What a nanobody needs to hold one face of ribosomal protein eL31

The surface covered here is a mixed one: helices and a neighbouring strand, with greasy patches set among charged and polar side chains. It belongs to large ribosomal subunit protein eL31 from Candidatus Aenigmatarchaeota archaeon, and the binder is a nanobody, which reaches it mainly with its three variable loops, CDR1, CDR2 and CDR3. Structures and outcomes alike are computed, not measured, so treat each effect as likely but unproven.

Target sequence: MVEANERIYTIPLRKAKKKPGNKRAKAAIKVINEFVERHMKAEIIKLDNPVNEYIWERGAHKIPSKVKVKVTKHENTAKVILFQK
Starting nanobody: QVQLVESGGGSVQAGGSLRLSCAASGYTYSVNGMGWFRQAPGKEREGVAALLTYSDKTYYADSVKGRFTVSLDNAKNTVYLQMNSLKPEDTALYYCAAATITTRYWDEEKFYDYWGQGTQVTVSA

This is the structural model for those sequences.
């Protein structure tokens, strides 16, 4: 009955790219956390290490335009896994 | 593999101020929350203040609201606890902690993956 707690999203990071350069990577992490909280109604969010690495791999000021993730939710906890780079 | 090192503890008279620092090193990309806990002799460790590293959200225990301020210097990966108007009941060993998750349950120890060794704060009457 509760098998529909897995979703795939492509999260646009356009709002984060508008921030001052040295703040863009942190802004991307914020966008991802808020997106997952809102769409999955999650109170605890864990970004898998590859998600963090994808956002930060070119430094604080050079971030991707979007990130594709698989989000699985158990109770109030959402785990966010990188689905493609 | 995150290491946390606290500093800034000491002795002060009631009404005084102290500023604690907690320097984080290692794989800090994964750290989404940082907080301060304290433990007085014979008592359980309790949450004092915390923040989310990617935003301006901060959290405080009721007993310290208006007196303590938690802040983060991202360039130095260092979280601070400014403690003003100190009272004898603030006497405790203060611990820095770091979490790899995002949660509003900021004061629950089980959500923090990394811990410092603690720094003593003593407030005399």
């Amino acid at each position: 009955m509760v098998e529909a707690n897995e979703r795939i999203y492509t999260i646009p990071l356009r709002k984060a790219k508008k921030k001052p350069g040295n703040k863009r990577a942190k802004a991307a992490i914020k966008v991802i956390n808020e997106f997952v909280e809102r769409h999955m109604k999650a109170e605890i969010i864990k970004l898998d290490n590859p998600v963090n690495e994808y956002i930060w791999e070119r430094g604080a000021h050079k971030i991707p335009s979007k990130v594709k993730v698989k989000v699985t939710k158990h109770e109030n906890t959402a785990k966010v896994i990188l689905f493609q780079k | 593999q995150v290491q946390l090192v606290e500093s800034g503890g000491g002795s002060v008279q009631a009404g005084g101020s102290l500023r604690l620092s907690c320097a984080a090193s290692g794989y800090t990309y994964s750290v989404n929350g940082m907080g301060w806990f304290r433990q007085a002799p014979g008592k359980e460790r309790e949450g004092v203040a915390a923040l989310l590293t990617y935003s301006d959200k901060t959290y405080y225990a009721d007993s310290v609201k208006g007196r303590f301020t938690v802040s983060l210097d991202n360039a130095k990966n260092t979280v601070y606890l400014q403690m003003n108007s100190l009272k004898p009941e603030d006497t405790a060993l203060y611990y820095c902690a770091a979490a790899t998750i995002t949660t509003r349950y900021w004061d629950e120890e089980k959500f923090y993956d990394y811990w410092g060794q603690g720094t003593q704060v003593t407030v005399s009457a």

Residues are numbered sequentially along each chain. At the start, CDR1 of the binder places Tyr27 by the target's Glu53 and Tyr29 on its Trp56. CDR2 sets Tyr54 over Ile29, Lys30 and Asn33. CDR3 runs along the strand at Ile44 to Lys46, with Arg104 and Tyr105 at Glu43. Each step tests one or more changes on the parent sequence, the best design so far, and a change is kept only if binding is predicted to improve.

Claim: the T102P variant and the parent sequence bind the target about equally. True or false? False; the variant is predicted to bind far worse, and the parent stays. In CDR3, Thr102 hydrogen-bonds to the target's Asn33 and pairs backbone to backbone with Ile45. With proline, the model finds no placement it trusts. Proline has no backbone N-H to offer, which probably hurts in a strand-like contact.

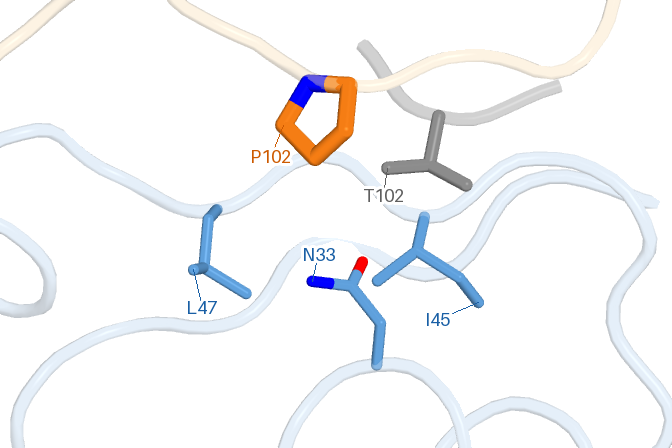
T102P beside the target's Asn33, Ile45 and Leu47, with the old side chain in gray, the new one in orange and the target's residues in blue. Here and below, any dashes link polar atoms that lie close in one sampled model; the description keeps to bonds found in a majority of the models.

How is the thermodynamic favourability of binding affected by Y29P+Y54N? It is predicted to go down sharply, so neither change is kept. Tyr29 rests on Trp56 of the target, and Tyr54 covers Ile29, Lys30 and Asn33. The variant has no reliable modelled position. Both changes remove an aromatic ring, a likely loss of contact area, but the pair can't be split into separate effects.

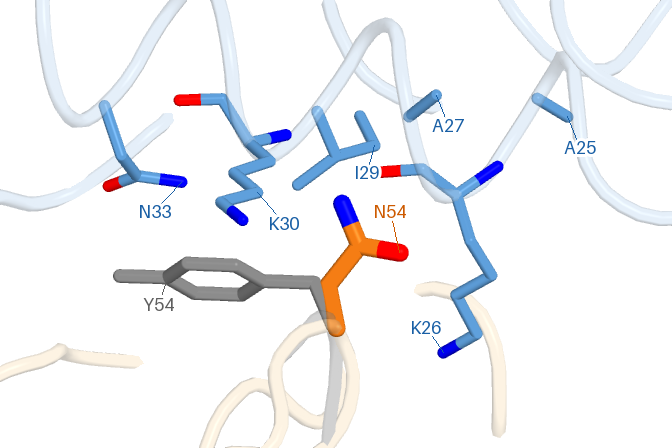
Y54N, laid onto the earlier design's pose, near the target's Lys26, Ile29, Lys30 and Asn33.

Does F111S give this binder better affinity for the target than the parent sequence has? No, the predicted affinity is much poorer, and Phe111 stays. This CDR3 residue sits against the target's Ile44; with serine, the complex can't be placed with confidence. Serine is small and polar, so it probably can't replace the greasy contact.

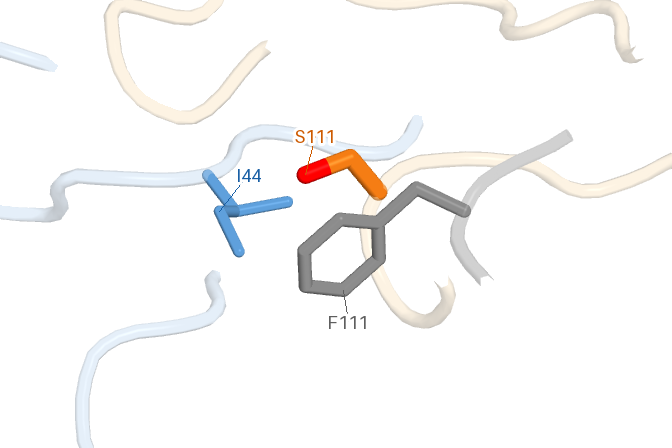
F111S beside the target's Ile44.

Claim: the Y29V+I101F+R104S variant and the parent sequence bind the target about equally. True or false? False; it is predicted to bind far worse, and the parent is unchanged. Tyr29 covers Trp56, Ile101 lies on Ile44 and Lys46, and Arg104 forms a salt bridge with Glu43, all on the target. No dependable arrangement survives the three changes. Serine can't carry the positive charge that Glu43 meets, though this step can't show which change matters most.

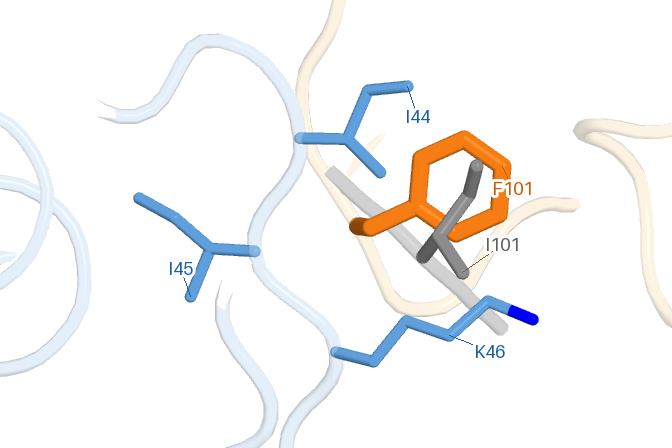
I101F near the target's Ile44, Ile45 and Lys46.

How does S55V affect the thermodynamic favourability of binding? The model expects a large drop, so Ser55 remains. This CDR2 residue lies against the target's Lys30, and with valine the pose is no longer trustworthy. Valine is bulkier and lacks the hydroxyl, but the one contact listed doesn't explain so large a loss.

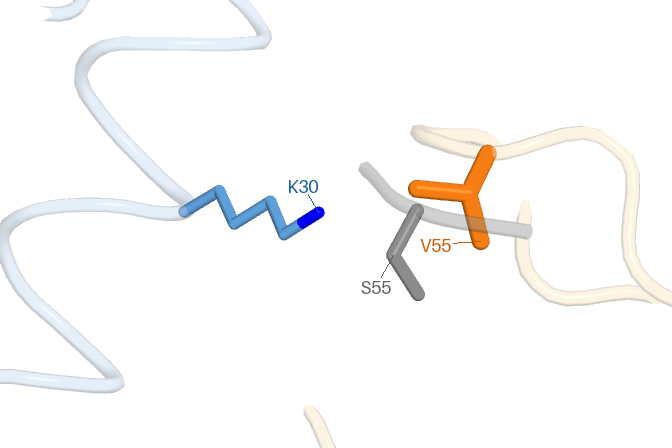
S55V beside the target's Lys30.

Does Y54P give this binder better affinity than the parent sequence has? No, much poorer affinity is predicted, and Tyr54 stays. Here the CDR2 tyrosine changes alone, giving up its cover over the target's Ile29, Lys30 and Asn33, and the model can't settle on a placement. The missing aromatic ring is a likely part of the reason.

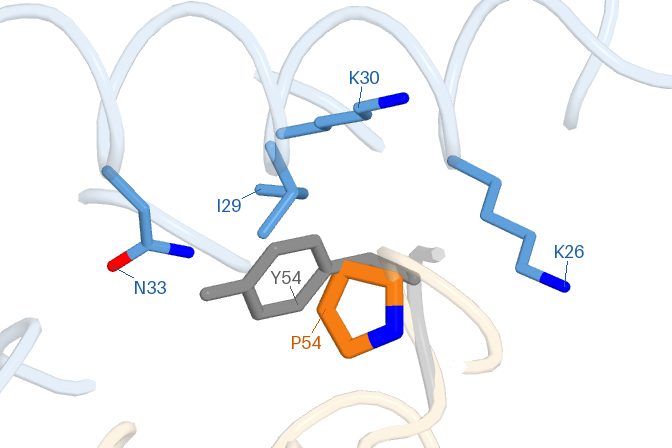
Y54P near the target's Lys26, Ile29, Lys30 and Asn33.

Claim: the T103V variant and the parent sequence bind about equally. True or false? False; the variant is predicted to be far worse, and Thr103 is retained. In CDR3, Thr103 only grazes the target's Glu43 and Ile44, yet valine leaves no confident arrangement. The two side chains are similar in size, and these slight contacts don't account for the result.

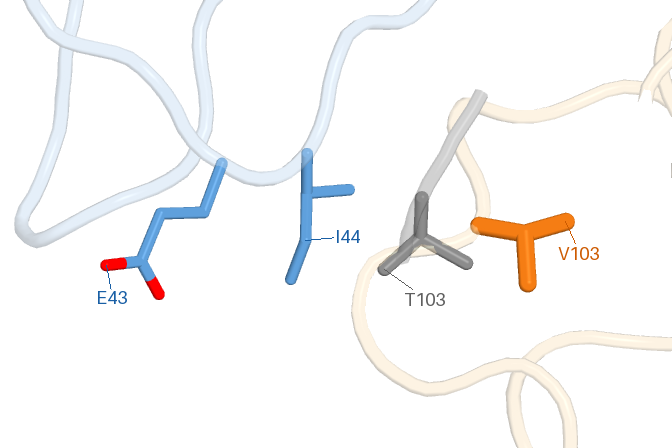
T103V, laid onto the earlier design's pose, near the target's Glu43 and Ile44.

What does Y29W+Y54N+T102L do to the thermodynamic favourability of binding? It is predicted to fall steeply, and the parent carries on. Tryptophan keeps an aromatic group at 29, facing the target's Trp56, but Asn54 is smaller than the tyrosine over Ile29, Lys30 and Asn33, and Leu102 can't make a side-chain hydrogen bond to Asn33. The model gives no firm pose, and the effects can't be separated.

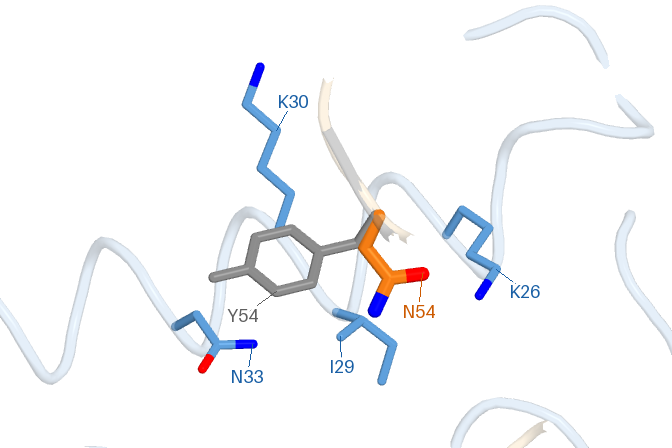
Y54N, laid onto the earlier design's pose, near the target's Lys26, Ile29, Lys30 and Asn33.

Does T102L+F111M improve the binder's affinity over the parent sequence? No, the computed affinity is much poorer, and neither change is kept. Thr102 bonds to the target's Asn33 and Ile45, and Phe111 sits on Ile44. Methionine is still greasy but not aromatic, while leucine drops a polar group. The pose is lost, with no way here to share out the blame.

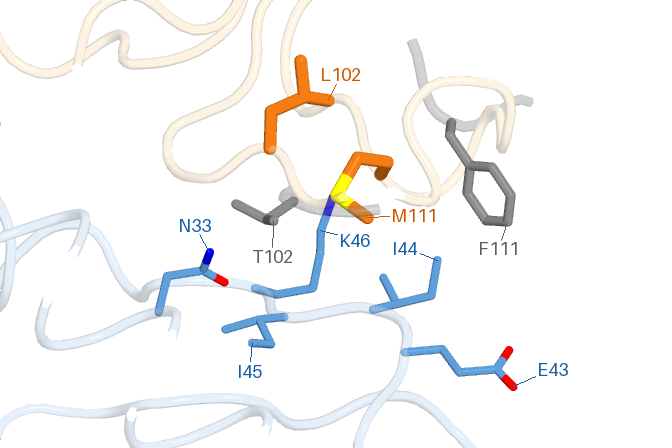
T102L and F111M near the target's Asn33, Glu43, Ile44, Ile45 and Lys46.

Claim: with T102L alone, variant and parent sequence bind about equally. True or false? False; the variant is predicted to bind far worse, and Thr102 stays. This isolates the leucine: by itself it is enough to cost the model its confident placement. Leucine has no hydroxyl to hydrogen-bond with the target's Asn33, which may be part of the cause.

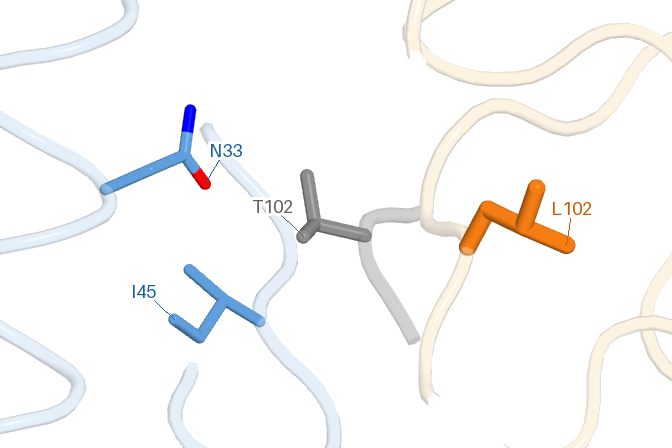
T102L, laid onto the earlier design's pose, near the target's Asn33 and Ile45.

How is the thermodynamic favourability of binding affected by Y29Q? It is predicted to go down, though less drastically than in the steps so far, and Tyr29 is kept. The model still places this variant, and Gln29 still rests on the target's Trp56. Glutamine has no aromatic ring to lay against the tryptophan, a plausible reason for the weaker result.

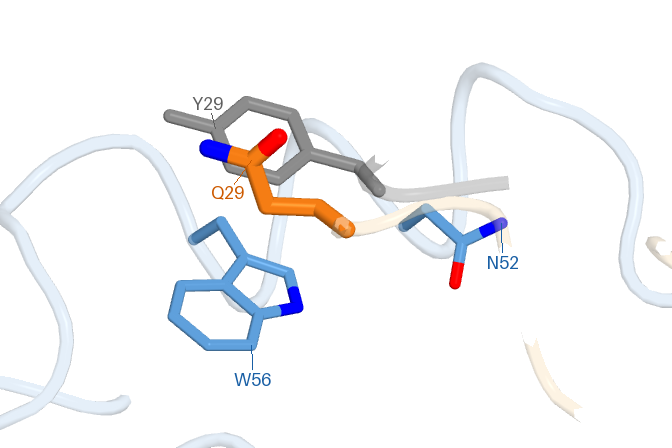
Y29Q beside the target's Asn52 and Trp56.

Does I101V give this binder better affinity than the parent sequence has? Yes, better affinity is predicted, and Val101 joins the parent sequence. Valine is one carbon smaller than isoleucine and still greasy. It touches the same target residues, Ile44 and Lys46, so the contacts don't show where the gain comes from.

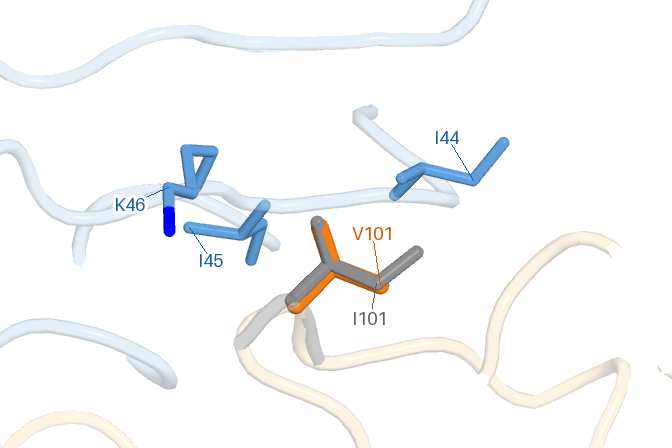
I101V near the target's Ile44, Ile45 and Lys46.

Claim: in this new parent, which carries Val101, T102L makes no real difference to binding. True or false? False; it is again predicted to be far worse, and Thr102 remains. Thr102 now also lies against the target's Asn33, besides its hydrogen bond there and its backbone pairing with Ile45. Leucine once more leaves no credible pose, consistent with a need for a polar side chain.

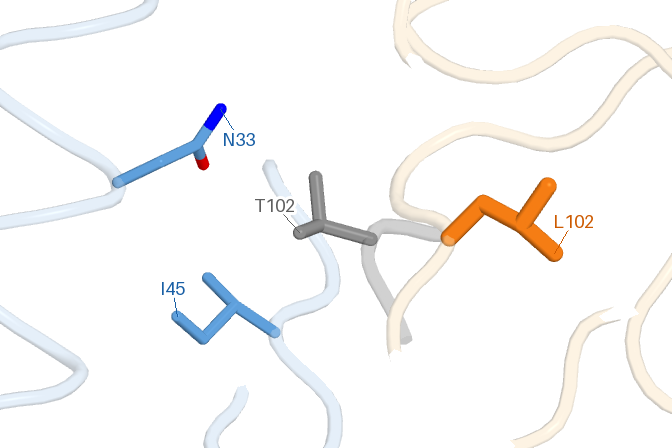
T102L near the target's Asn33 and Ile45.

How does Y29G change the thermodynamic favourability of binding? It is predicted to go down by a large margin, so Tyr29 stays. Glycine only brushes the target's Asn52 and Trp56, and nearby Tyr27 loses its hydrogen bond to Glu53. With no side chain beyond a hydrogen, glycine probably leaves Trp56 largely uncovered.

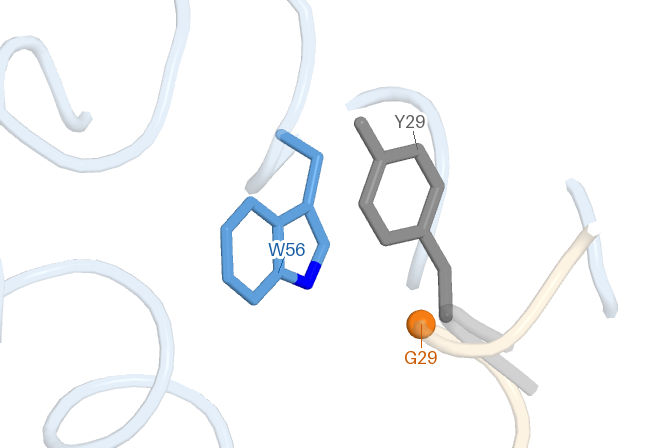
Y29G beside the target's Trp56.

Does N32Q+L52R give better affinity than the parent sequence has? Yes, better affinity is predicted, and both changes are carried forward. In CDR1, Asn32 only skims the target, while Gln32 hydrogen-bonds to Asn33. In CDR2, Leu52 has no steady contact, while Arg52 comes near Glu37, an opposite charge that may help. Arg104 also gains backbone pairing with Glu43. The two changes share the credit.

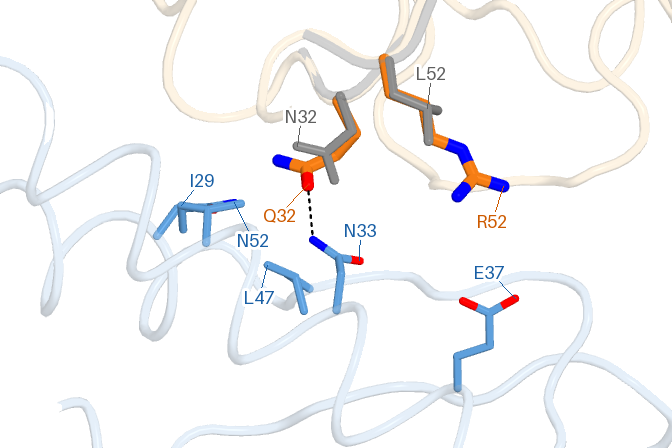
N32Q and L52R near the target's Ile29, Asn33, Glu37, Leu47 and Asn52.

Claim: the S30Y+Q32Y+T100R variant and the parent sequence bind about equally. True or false? False; the variant is predicted to bind better, and all three changes are kept. Tyr30 covers the target's Asn49, Asn52 and Glu53 and hydrogen-bonds to Glu53. Tyr32 gives up the bond to Asn33 but lies on Ile29 and Leu47 and bonds to Asn52. Arg100 loses Thr100's hydrogen bond to Lys46 and merely nears Asn49. Arg52 now forms a salt bridge with Glu37. The larger aromatic surface in CDR1 probably helps, though no change is tested alone.

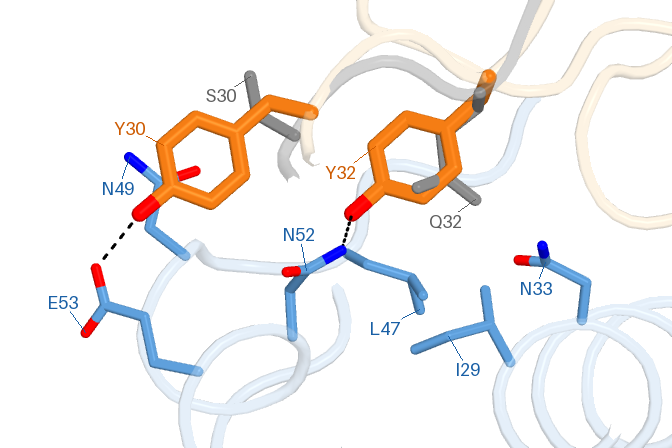
S30Y and Q32Y near the target's Ile29, Asn33, Leu47, Asn49, Asn52 and Glu53.

How is the thermodynamic favourability of binding affected by Y29Q+G33A? It is predicted to be essentially unaffected, so the parent stays. Gln29 keeps the backbone hydrogen bond to the target's Asn52, adds a side-chain one, and still touches Trp56. Ala33, like Gly33, has no steady contact. Tyr54 loses its hydrogen bond to Trp56. Glutamine's added polar contact may offset the lost ring, but the pairing leaves this open.

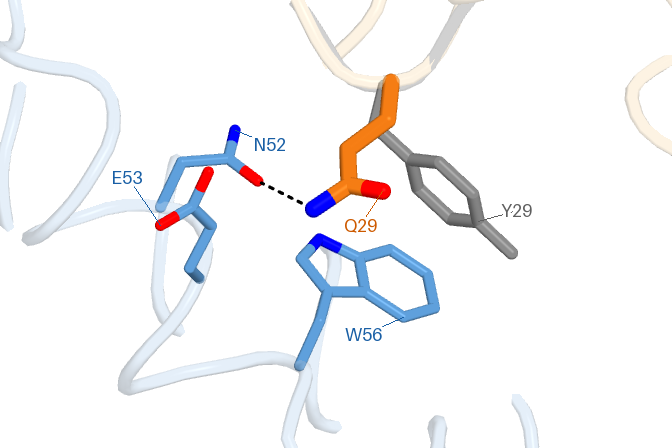
Y29Q near the target's Asn52, Glu53 and Trp56.

Does Y30K+F111I give this binder better affinity than the parent sequence has? No, much poorer affinity is predicted, and neither change is kept. Lys30 still lies on the target's Asn49 but loses Asn52 and the hydrogen bond to Glu53. Ile111 has no steady contact, where Phe111 covers Ile44. Thr103 gains contacts with Glu43 and Ile44, evidently not enough. Lost aromatic surface at both positions is a likely factor, with the shares unknown.

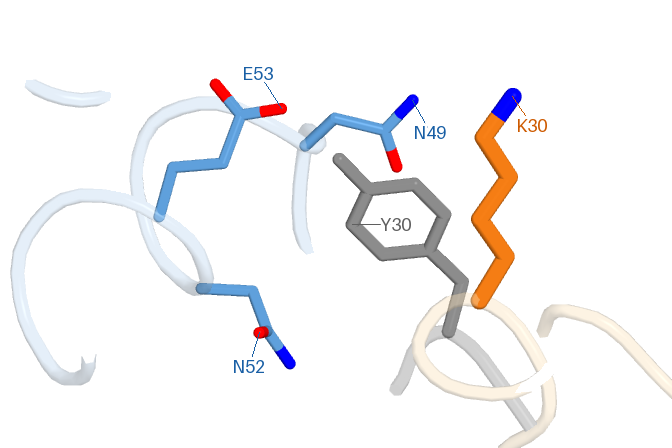
Y30K near the target's Asn49, Asn52 and Glu53.

The best design is therefore the parent from the S30Y+Q32Y+T100R step. It differs from the start by S30Y, N32Y, L52R, T100R and I101V, and is predicted to bind far better.

Final nanobody: QVQLVESGGGSVQAGGSLRLSCAASGYTYYVYGMGWFRQAPGKEREGVAALRTYSDKTYYADSVKGRFTVSLDNAKNTVYLQMNSLKPEDTALYYCAAARVTTRYWDEEKFYDYWGQGTQVTVSA

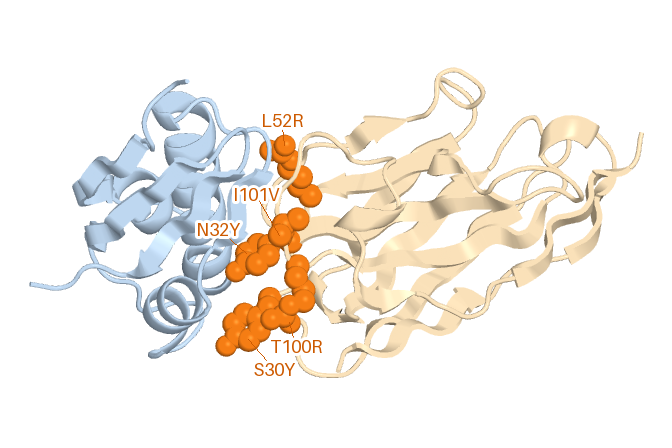
The whole final complex, with the target in pale blue, the binder in pale orange and the side chains that differ from the start as orange spheres.

What does this target want from a binder? The predictions favor aromatic side chains across CDR1 and CDR2: Tyr30 and Tyr32 over the helix residues and Leu47, and Tyr54 over Lys26 and Ile29. At 29, tyrosine is the safe choice beside Trp56; glutamine looks weaker in one background and about equal in another, alongside G33A, while glycine is poor. Arginine suits positions facing acid, with Arg52 at Glu37 and Arg104 at Glu43, though neither is tested alone. Along the strand, the predictions favor a compact greasy residue at 101, threonine at 102 and 103, and phenylalanine at 111. Avoid proline at 54 or 102, leucine at 102, valine at 55 or 103, and serine at 111. The reasons at 55 and 103 remain unclear, and the value of Arg100 is unproven even in the model.